The starting design is a nanobody directed at acylphosphatase from Pseudoscardovia.

The target sequence, possibly one domain of the protein: MDRIRRGYRGAASRETAPAEQTDCTEPSAEQTDPQTYGDGVVRKHIVVTGLVQGVGFRYETLRRARRIGVVGWVRNCMDGSVELEVQGEPLRVASMIEWLWQGPEWSRVDDVTVESIPPLGRLEAESTFIVTR

The starting nanobody: QVQLVESGGGLVQAGGSLRLSCAASGSGDTDGIGGWYRQAPGKQRDFLAVIRRTGYHLYADSVKGRFTISRDNAKNTAYLQMNSLKVEDTAVYYCAAVITGAMELAYWGQGTQVTVSS

Structure prediction before any mutation:
Amino acid sequence: MDRIRRGYRGAASRETAPAEQTDCTEPSAEQTDPQTYGDGVVRKHIVVTGLVQGVGFRYETLRRARRIGVVGWVRNCMDGSVELEVQGEPLRVASMIEWLWQGPEWSRVDDVTVESIPPLGRLEAESTFIVTR
Amino acid sequence: QVQLVESGGGLVQAGGSLRLSCAASGSGDTDGIGGWYRQAPGKQRDFLAVIRRTGYHLYADSVKGRFTISRDNAKNTAYLQMNSLKVEDTAVYYCAAVITGAMELAYWGQGTQVTVSS
């Protein structure tokens, strides 16, 4: 049975919803030098747990990140958490992480786990903050 | 607008300690205070630590365990306690604030000299 393809004629919206989550249990890009990397920026890998999916968390994260002036990405994980990478000047990154502990209206943030990772260079870093899959 | 004034710098022997203060004043928002940087001659400005009004903080790896950041929200003042100082810590130390908004503006103090002698 092709359960995804059986709704071929009109199930695209339902199939899109499951594709907005990612298996976040295995890091794919291990970097061994988590220091501040040139140009005075830091990069953080962040996992937010709680009632954080289905409440506009990713959209509000994008809006806040762009206002603060940090780059990176946010995504939903299959375990119900929200995962981010955030890069920018340390004062701005600290402001972003502080906001993640509060979260948007209707969310409940139980924990914010932060790990330092090496910054991406100018050619590799996101030019803005994005929602990713 | 916010004005930042550093104090507490000076000459200290290696292994010694200093406590820096950053007092914020003015009619602007002081929630963004609590950043510390340093710049040695001929080098770029290095991040050291930041503390937010809520107590959330970050340290650069190079100073973790030796430096402690804190703030007194009632006094609009941030502190950097520096222990086990090394000659390599010789620099001008700056406090900084970033005002969160549509355009992020950074404010810097005038700097305070820290000189660590061997």
């Amino acid at each position: 049975m092709d359960r995804i393809r059986r709704g071929y004629r009109g199930a695209a919206s339902r199939e899109t919803a499951p594709a907005e989550q990612t298996d976040c249990t295995e890091p794919s890009a291990e970097q061994t030098d988590p220091q501040t990397y040139g140009d005075g920026v830091v990069r953080k890998h962040i996992v937010v747990t709680g009632l954080v999916q289905g409440v506009g968390f990713r959209y509000e994260t994008l809006r806040r990140a762009r206002r603060i002036g940090v780059v990176g990405w946010v995504r939903n994980c299959m375990d119900g958490s929200v995962e981010l990478e955030v890069q920018g000047e340390p004062l701005r990154v600290a402001s972003m992480i502080e906001w993640l502990w509060q979260g948007p209206e209707w969310s409940r943030v139980d924990d914010v786990t932060v790990e330092s990772i090496p910054p991406l260079g100018r050619l590799e870093a996101e030019s803005t903050f994005i929602v990713t899959r | 607008q916010v004005q930042l004034v550093e104090s507490g710098g000076g000459l200290v022997q290696a292994g010694g300690s200093l406590r820096l203060s950053c007092a914020a004043s003015g009619s602007g928002d002081t929630d963004g205070i609590g950043g510390w940087y340093r710049q040695a001659p001929g080098k770029q400005r290095d991040f050291l630590a930041v503390i937010r009004r809520t107590g959330y903080h970050l340290y650069a790896d190079s100073v973790k365990g030796r430096f402690t950041i804190s703030r007194d929200n009632a006094k609009n003042t941030a502190y950097l306690q520096m222990n086990s100082l090394k000659v390599e810590d010789t620099a001008v130390y700056y406090c900084a604030a970033v005002i969160t908004g549509a355009m992020e503006l950074a404010y810097w103090g005038q700097g305070t000299q820290v000189t660590v002698s061997s």

Residues are numbered sequentially along each chain, not by an antibody scheme. All structures here are computed, and each change in binding is a prediction from the modelled interface rather than a measurement.

The nanobody sits mainly on the target helix that runs through Pro90 to Trp101. Its framework residues Tyr37 and Phe47 meet the target's Leu91 and Pro90. From CDR2, Val50, Tyr56 and Leu58 gather around the target's Ala94, while Arg52 and Thr54 engage its Glu98. In CDR3, Val98 rests on the target's Leu91 and Arg92, and Glu104 pairs with that arginine. Every edit is to the nanobody, and each mutant is built on and compared with the running best.

The first mutant changes Tyr56 to Arg in CDR2, and it is predicted to bind much more weakly. The tyrosine lies against the target's Ala94 and Ile97. With arginine, no reliable placement of the nanobody emerges, so there are no new contacts to inspect. A flexible, charged side chain is probably a poor substitute for a ring on this nonpolar patch.

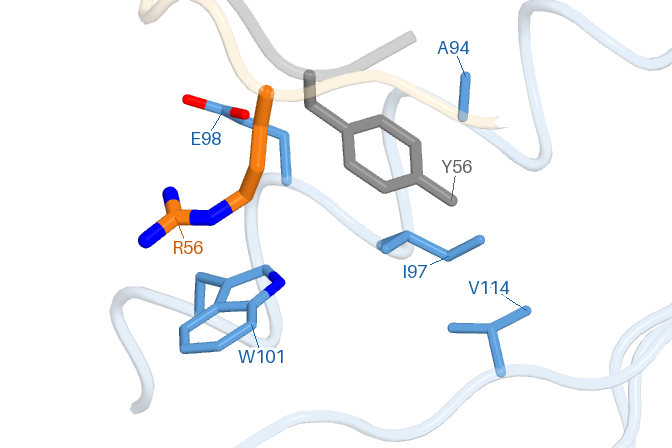
Tyr56 to Arg near the target's Ala94, Ile97 and Val114, with the old side chain gray, the new one orange and target residues blue. The close-ups each come from a single predicted structure, whose polar contacts are dashed; a bond that most other predictions lack is treated as absent in the text.

Arg52 to Tyr, also in CDR2, gives a poorer predicted binder. The arginine lies along the helix and forms a salt bridge with the target's Glu98. Tyrosine contacts the target's Ala94 and Ile97 instead, and the nanobody shifts. Its Arg53 takes over the salt bridge, but its Thr54 loses packing and a backbone hydrogen bond with Glu98, suggesting that the ring disturbs the loop's fit.

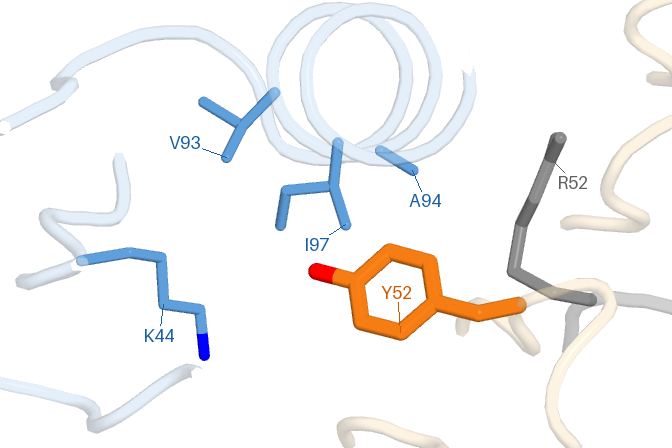
Arg52 to Tyr near the target's Ala94 and Ile97, with the old binder overlaid on the new pose.

With Glu104 to Asp in CDR3, predicted affinity falls. Glutamate reaches both Ile68 and Arg92 on the target, whereas aspartate only grazes Arg92 from a shifted pose. The charge is the same, but the side chain is one carbon shorter, apparently too short to keep these contacts.

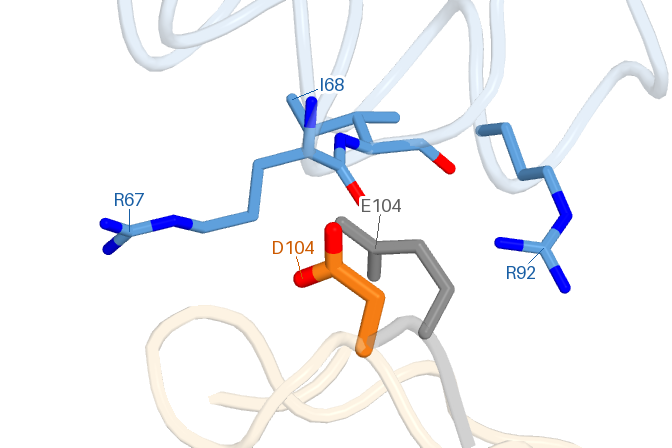
Glu104 to Asp near the target's Ile68 and Arg92, with the old binder overlaid on the new pose.

Leu58 to Asp in CDR2 is predicted to bind more tightly. Leucine rests against the target's Ala94 and Lys44, a strand residue beside the helix, without answering the lysine's charge. Aspartate forms a salt bridge with it, which likely outweighs the lost packing. As the pose adjusts, the nanobody's Arg52 also gains a hydrogen bond to the target's Ser95. This mutant becomes the running best.

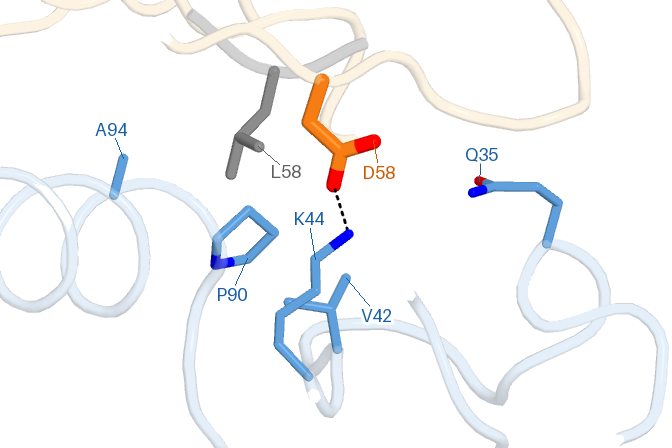
Leu58 to Asp near the target's Lys44 and Ala94.

The next mutant combines Val98 to Ile, Glu104 to Gly and Leu105 to His, all in CDR3, and predicted affinity rises. Valine by now touches only the target's Leu91, and the larger isoleucine adds Arg92 and Ser95. Glycine gives up glutamate's packing on the target's Ile68 but makes a backbone hydrogen bond to Arg92. Position 105 has no lasting contact either way. No single edit can be credited, and all three carry forward.

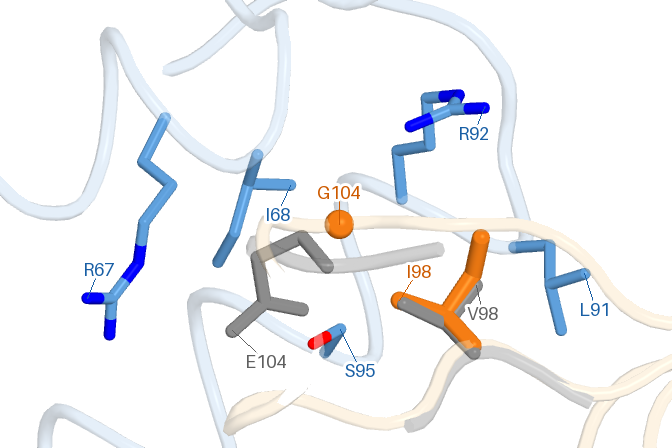
Glu104 to Gly and Val98 to Ile near the target's Ile68, Leu91, Arg92 and Ser95, with the old binder overlaid on the new pose.

Tyr56 to Gln scores far below the running best. The tyrosine here covers the target's Ala94, Ile97 and Val114, while glutamine holds none of them and the nanobody moves. Glutamine is neutral, so arginine's charge was probably not the whole problem earlier. Both edits remove a broad ring from a hydrophobic surface.

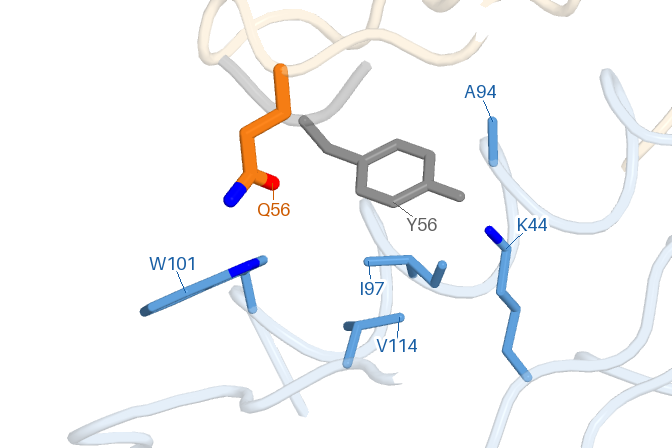
Tyr56 to Gln near the target's Ala94, Ile97 and Val114.

Gly104 to Leu, Ala106 to Ile and Tyr107 to Gly together make a better predicted binder. Leucine keeps the backbone hydrogen bond to the target's Arg92 and adds packing on Arg67 and Ile68, in a second helix. Where alanine only brushed Arg92, Ile106 leans on the target's Glu89 and Leu91. Position 107 makes no persistent contact before or after. Elsewhere, the nanobody's Asp31 and Thr54 gain hydrogen bonds to the main helix. Fuller packing plausibly helps, though the contributions cannot be separated. This is the new running best.

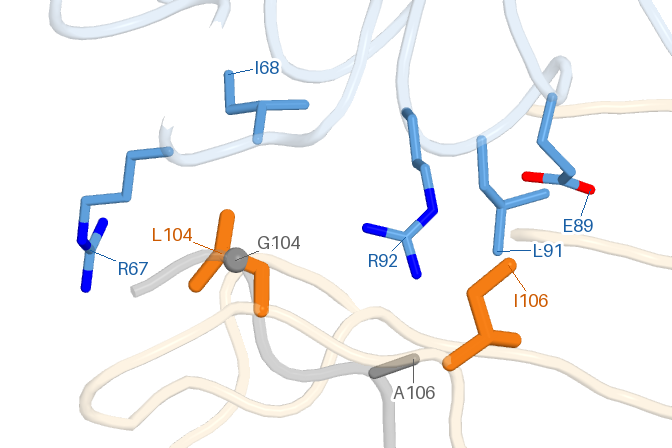
Gly104 to Leu and Ala106 to Ile near the target's Arg67, Ile68, Glu89, Leu91 and Arg92.

A mutant with Gly35 to Asp, Arg53 to Phe and Ile98 to Asn, one edit in each CDR, is predicted to bind far more weakly. Asp35 presses a charge against the target's Leu91, which glycine hardly touched, and Asn98 loses isoleucine's contact with that leucine. Phe53 trades a backbone hydrogen bond to the target's Glu98 for packing on Arg5 and Glu98, and the pose shifts. Polar groups around Leu91 are a likely cost, but any of the edits could contribute.

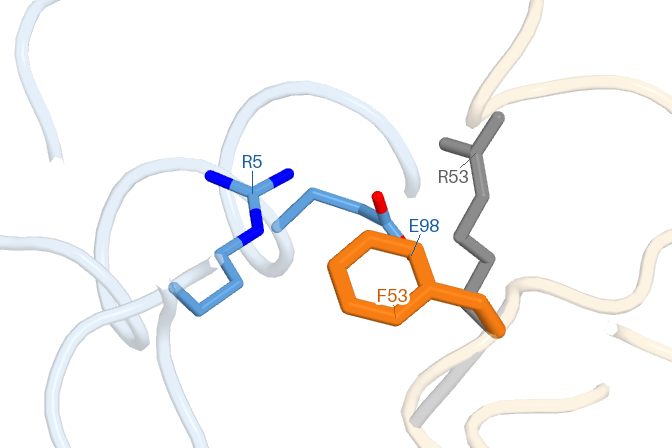
Arg53 to Phe near the target's Arg5 and Glu98, with the old binder overlaid on the new pose.

Thr30 to Arg in CDR1 leaves predicted affinity about the same. Neither side chain keeps contact with the target, so the added charge has no evident partner. A few contacts change elsewhere with little net effect, and the running best stands.

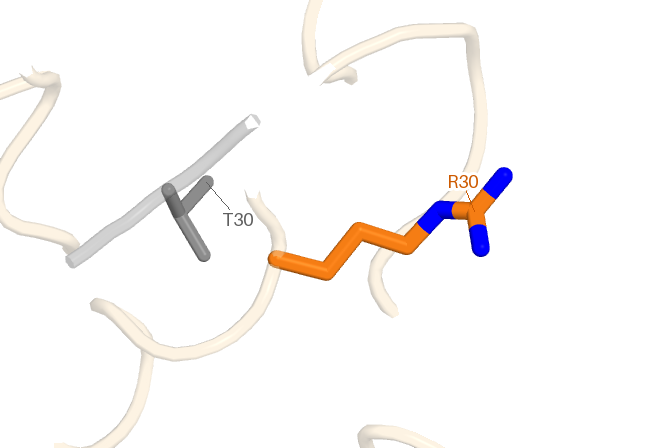
Thr30 to Arg, with the old binder overlaid on the new pose and no target residue close enough to draw.

Combining Arg52 to His, Tyr56 to Asn and Ile106 to Tyr gives a much poorer predicted binder. His52 touches the target's Ala94 and Ile97 but loses arginine's salt bridge to Glu98, and Asn56 lets go of the patch that tyrosine covered. Tyr106 keeps isoleucine's packing, adding contact with the target's Arg92 and a hydrogen bond to Glu89. The earlier single edits make the loss of Tyr56 a leading suspect, and Tyr106 cannot be judged separately.

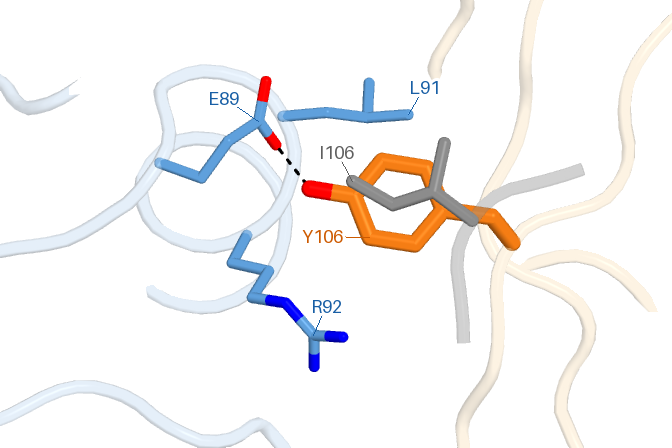
Ile106 to Tyr near the target's Glu89, Leu91 and Arg92.

Predicted affinity falls sharply with Asp58 to Lys. The salt bridge to the target's Lys44 gives way to two positive charges side by side, and the nanobody shifts. Aspartate, leucine and lysine thus follow the order that electrostatics would suggest at this position: attraction, then neutrality, then repulsion.

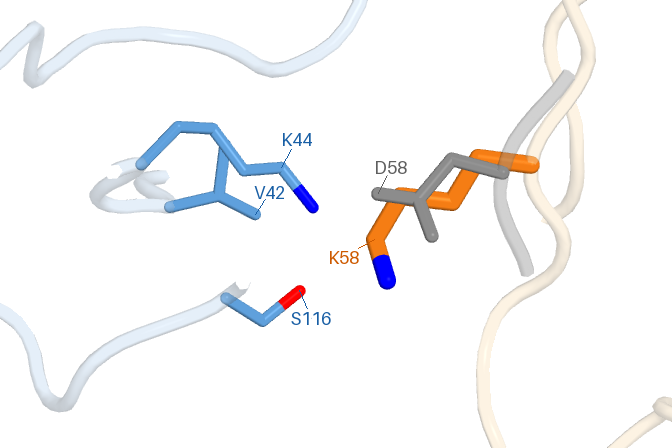
Asp58 to Lys near the target's Val42 and Lys44.

Leu104 to Arg scores about level with the running best. Arginine still lies against the target's Arg67, but it loses leucine's Ile68 contact and the backbone bond to Arg92, and brings its charge near the target's Arg64 and Arg67. The contacts do not explain why this costs so little, although the shifted pose does let the nanobody's Tyr56 reach the target's Val114. Leucine stays.

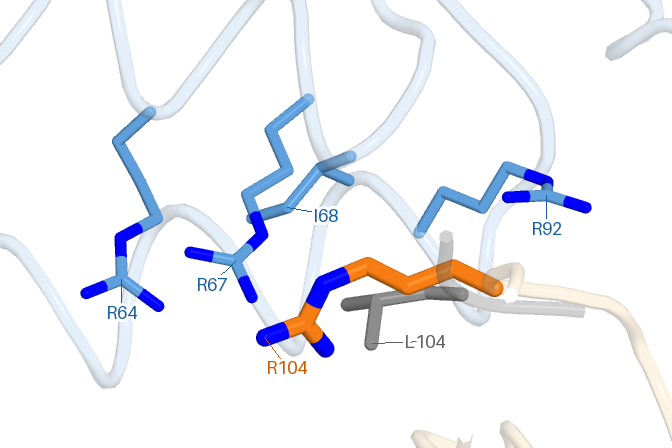
Leu104 to Arg near the target's Arg64, Arg67 and Ile68, with the old binder overlaid on the new pose.

Val50 to Glu in CDR2 is predicted to bind much more weakly. Valine sits on the target's Leu91 and Ala94, which glutamate only skims, and the nanobody's Arg53 and Thr54 lose their hydrogen bonds to the target's Glu98. An acid suits position 58, where a lysine can meet it, but here it faces nonpolar residues that probably cannot repay the cost of shedding its water.

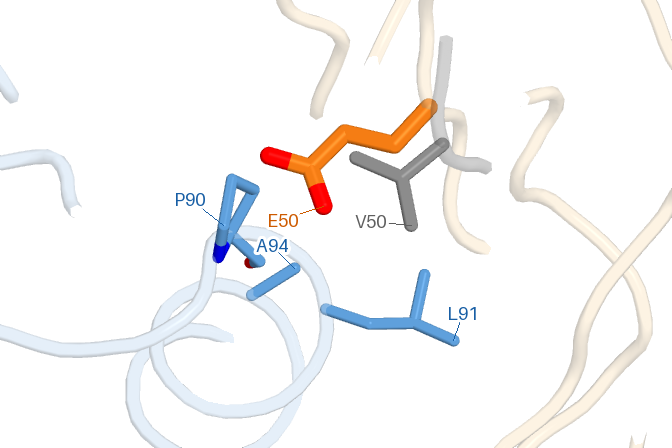
Val50 to Glu near the target's Pro90, Leu91 and Ala94.

Ala97 to Phe, at the base of CDR3, scores below the running best. Both side chains make only glancing contact with the target's Leu91, so the ring adds no real packing. The hydrogen bonds from the nanobody's Arg53 and Thr54 to the target's Glu98 disappear, perhaps an indirect effect of the extra bulk.

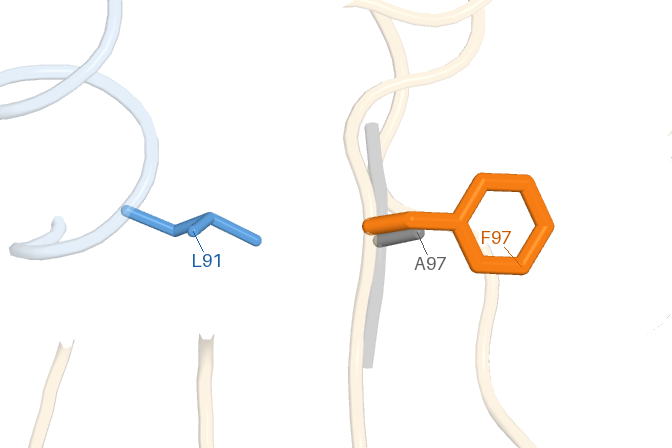
Ala97 to Phe near the target's Leu91.

With Asp31 to Ile, Tyr56 to Ile and Met103 to Leu, the mutant is a far poorer predicted binder. Ile31 loses aspartate's hydrogen bond to the target's Ser95, and Ile56 fails to hold the target's Ala94 and Ile97. In the shifted pose, Leu103 meets the target's Arg64, whereas methionine just brushed Arg66 and Arg67. The blame cannot be divided, but the lost contacts hint that position 56 needs a ring's reach as well as hydrophobicity.

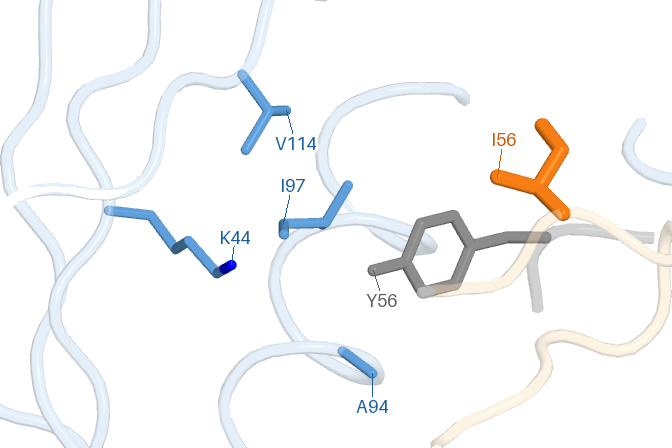
Tyr56 to Ile near the target's Ala94, Ile97 and Val114.

Leu104 to Met makes no appreciable difference to predicted affinity. Methionine preserves the packing on the target's Arg67 and Ile68 and the backbone bond to Arg92, and adds a hydrogen bond between its own backbone and that of Arg67. The two similarly sized nonpolar side chains seem to do the same job, and leucine is retained.

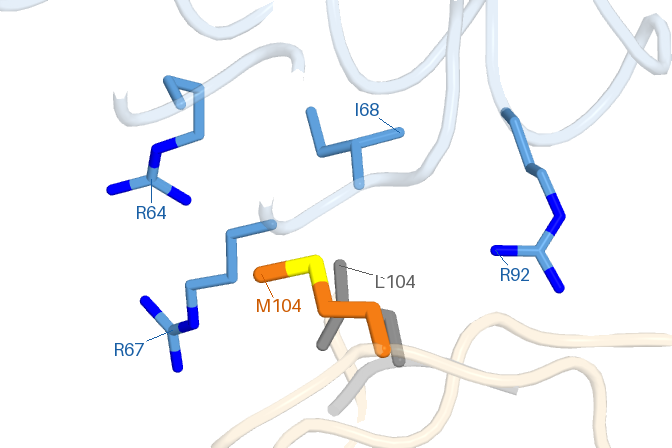
Leu104 to Met near the target's Arg67, Ile68 and Arg92.

Arg52 to Thr is predicted to bind more tightly. Threonine replaces the salt bridge to the target's Glu98 with a hydrogen bond and still packs on Ala94 and Glu98. The nanobody's Ile33 now settles against the target's Leu91, Ala94 and Ser95. Similar Ile33 contacts appeared in poorer mutants lacking Tyr56, so they are not enough alone. Unlike tyrosine at position 52, small threonine seems to make room while keeping hold of Glu98. The edit is kept.

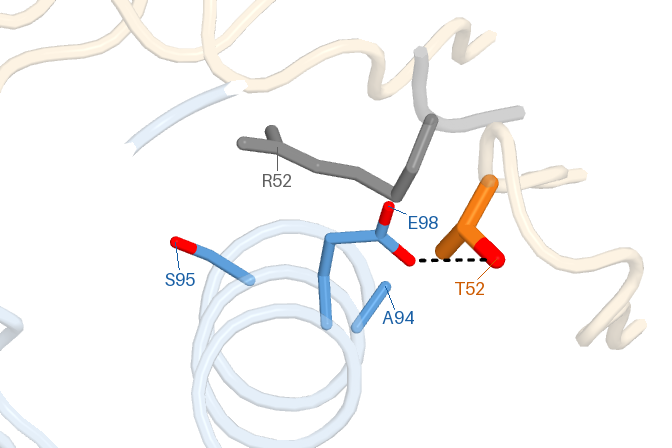
Arg52 to Thr near the target's Ala94, Ser95 and Glu98.

That mutant is the best design overall, scoring far above the start with a confidently predicted interface. Relative to the starting nanobody, it carries Arg52 to Thr, Leu58 to Asp, Val98 to Ile, Glu104 to Leu, Leu105 to His, Ala106 to Ile and Tyr107 to Gly.

Its sequence: QVQLVESGGGLVQAGGSLRLSCAASGSGDTDGIGGWYRQAPGKQRDFLAVITRTGYHDYADSVKGRFTISRDNAKNTAYLQMNSLKVEDTAVYYCAAIITGAMLHIGWGQGTQVTVSS

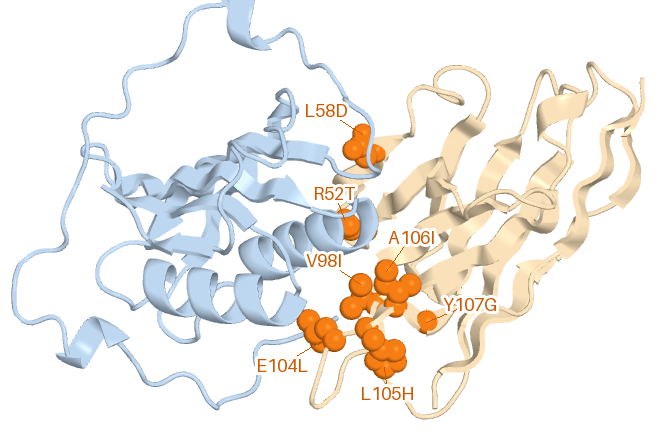
The whole final complex, with the target pale blue, the nanobody pale orange and the side chains that differ from the start as orange spheres.

For this target, the predictions favor a nonpolar surface over the exposed face of the main helix. The nanobody's Val50 and Tyr56 have the strongest support, covering the target's Leu91, Ala94, Ile97 and Val114. Its Ile33, Phe47, Ile98 and Ile106 extend that surface, though none was tested alone. Around it, the predictions favor matched polar partners: an acid at position 58 for the target's Lys44, and small hydrogen-bonding side chains, Thr52 and Thr54, for the target's Glu98. Position 104 is more forgiving, with leucine, methionine and arginine faring alike, although aspartate does worse than the original glutamate.

The predictions argue against replacing Tyr56 with a polar side chain, placing a charge at position 50 or a positive one at 58, and crowding positions 52 or 97 with an aromatic ring.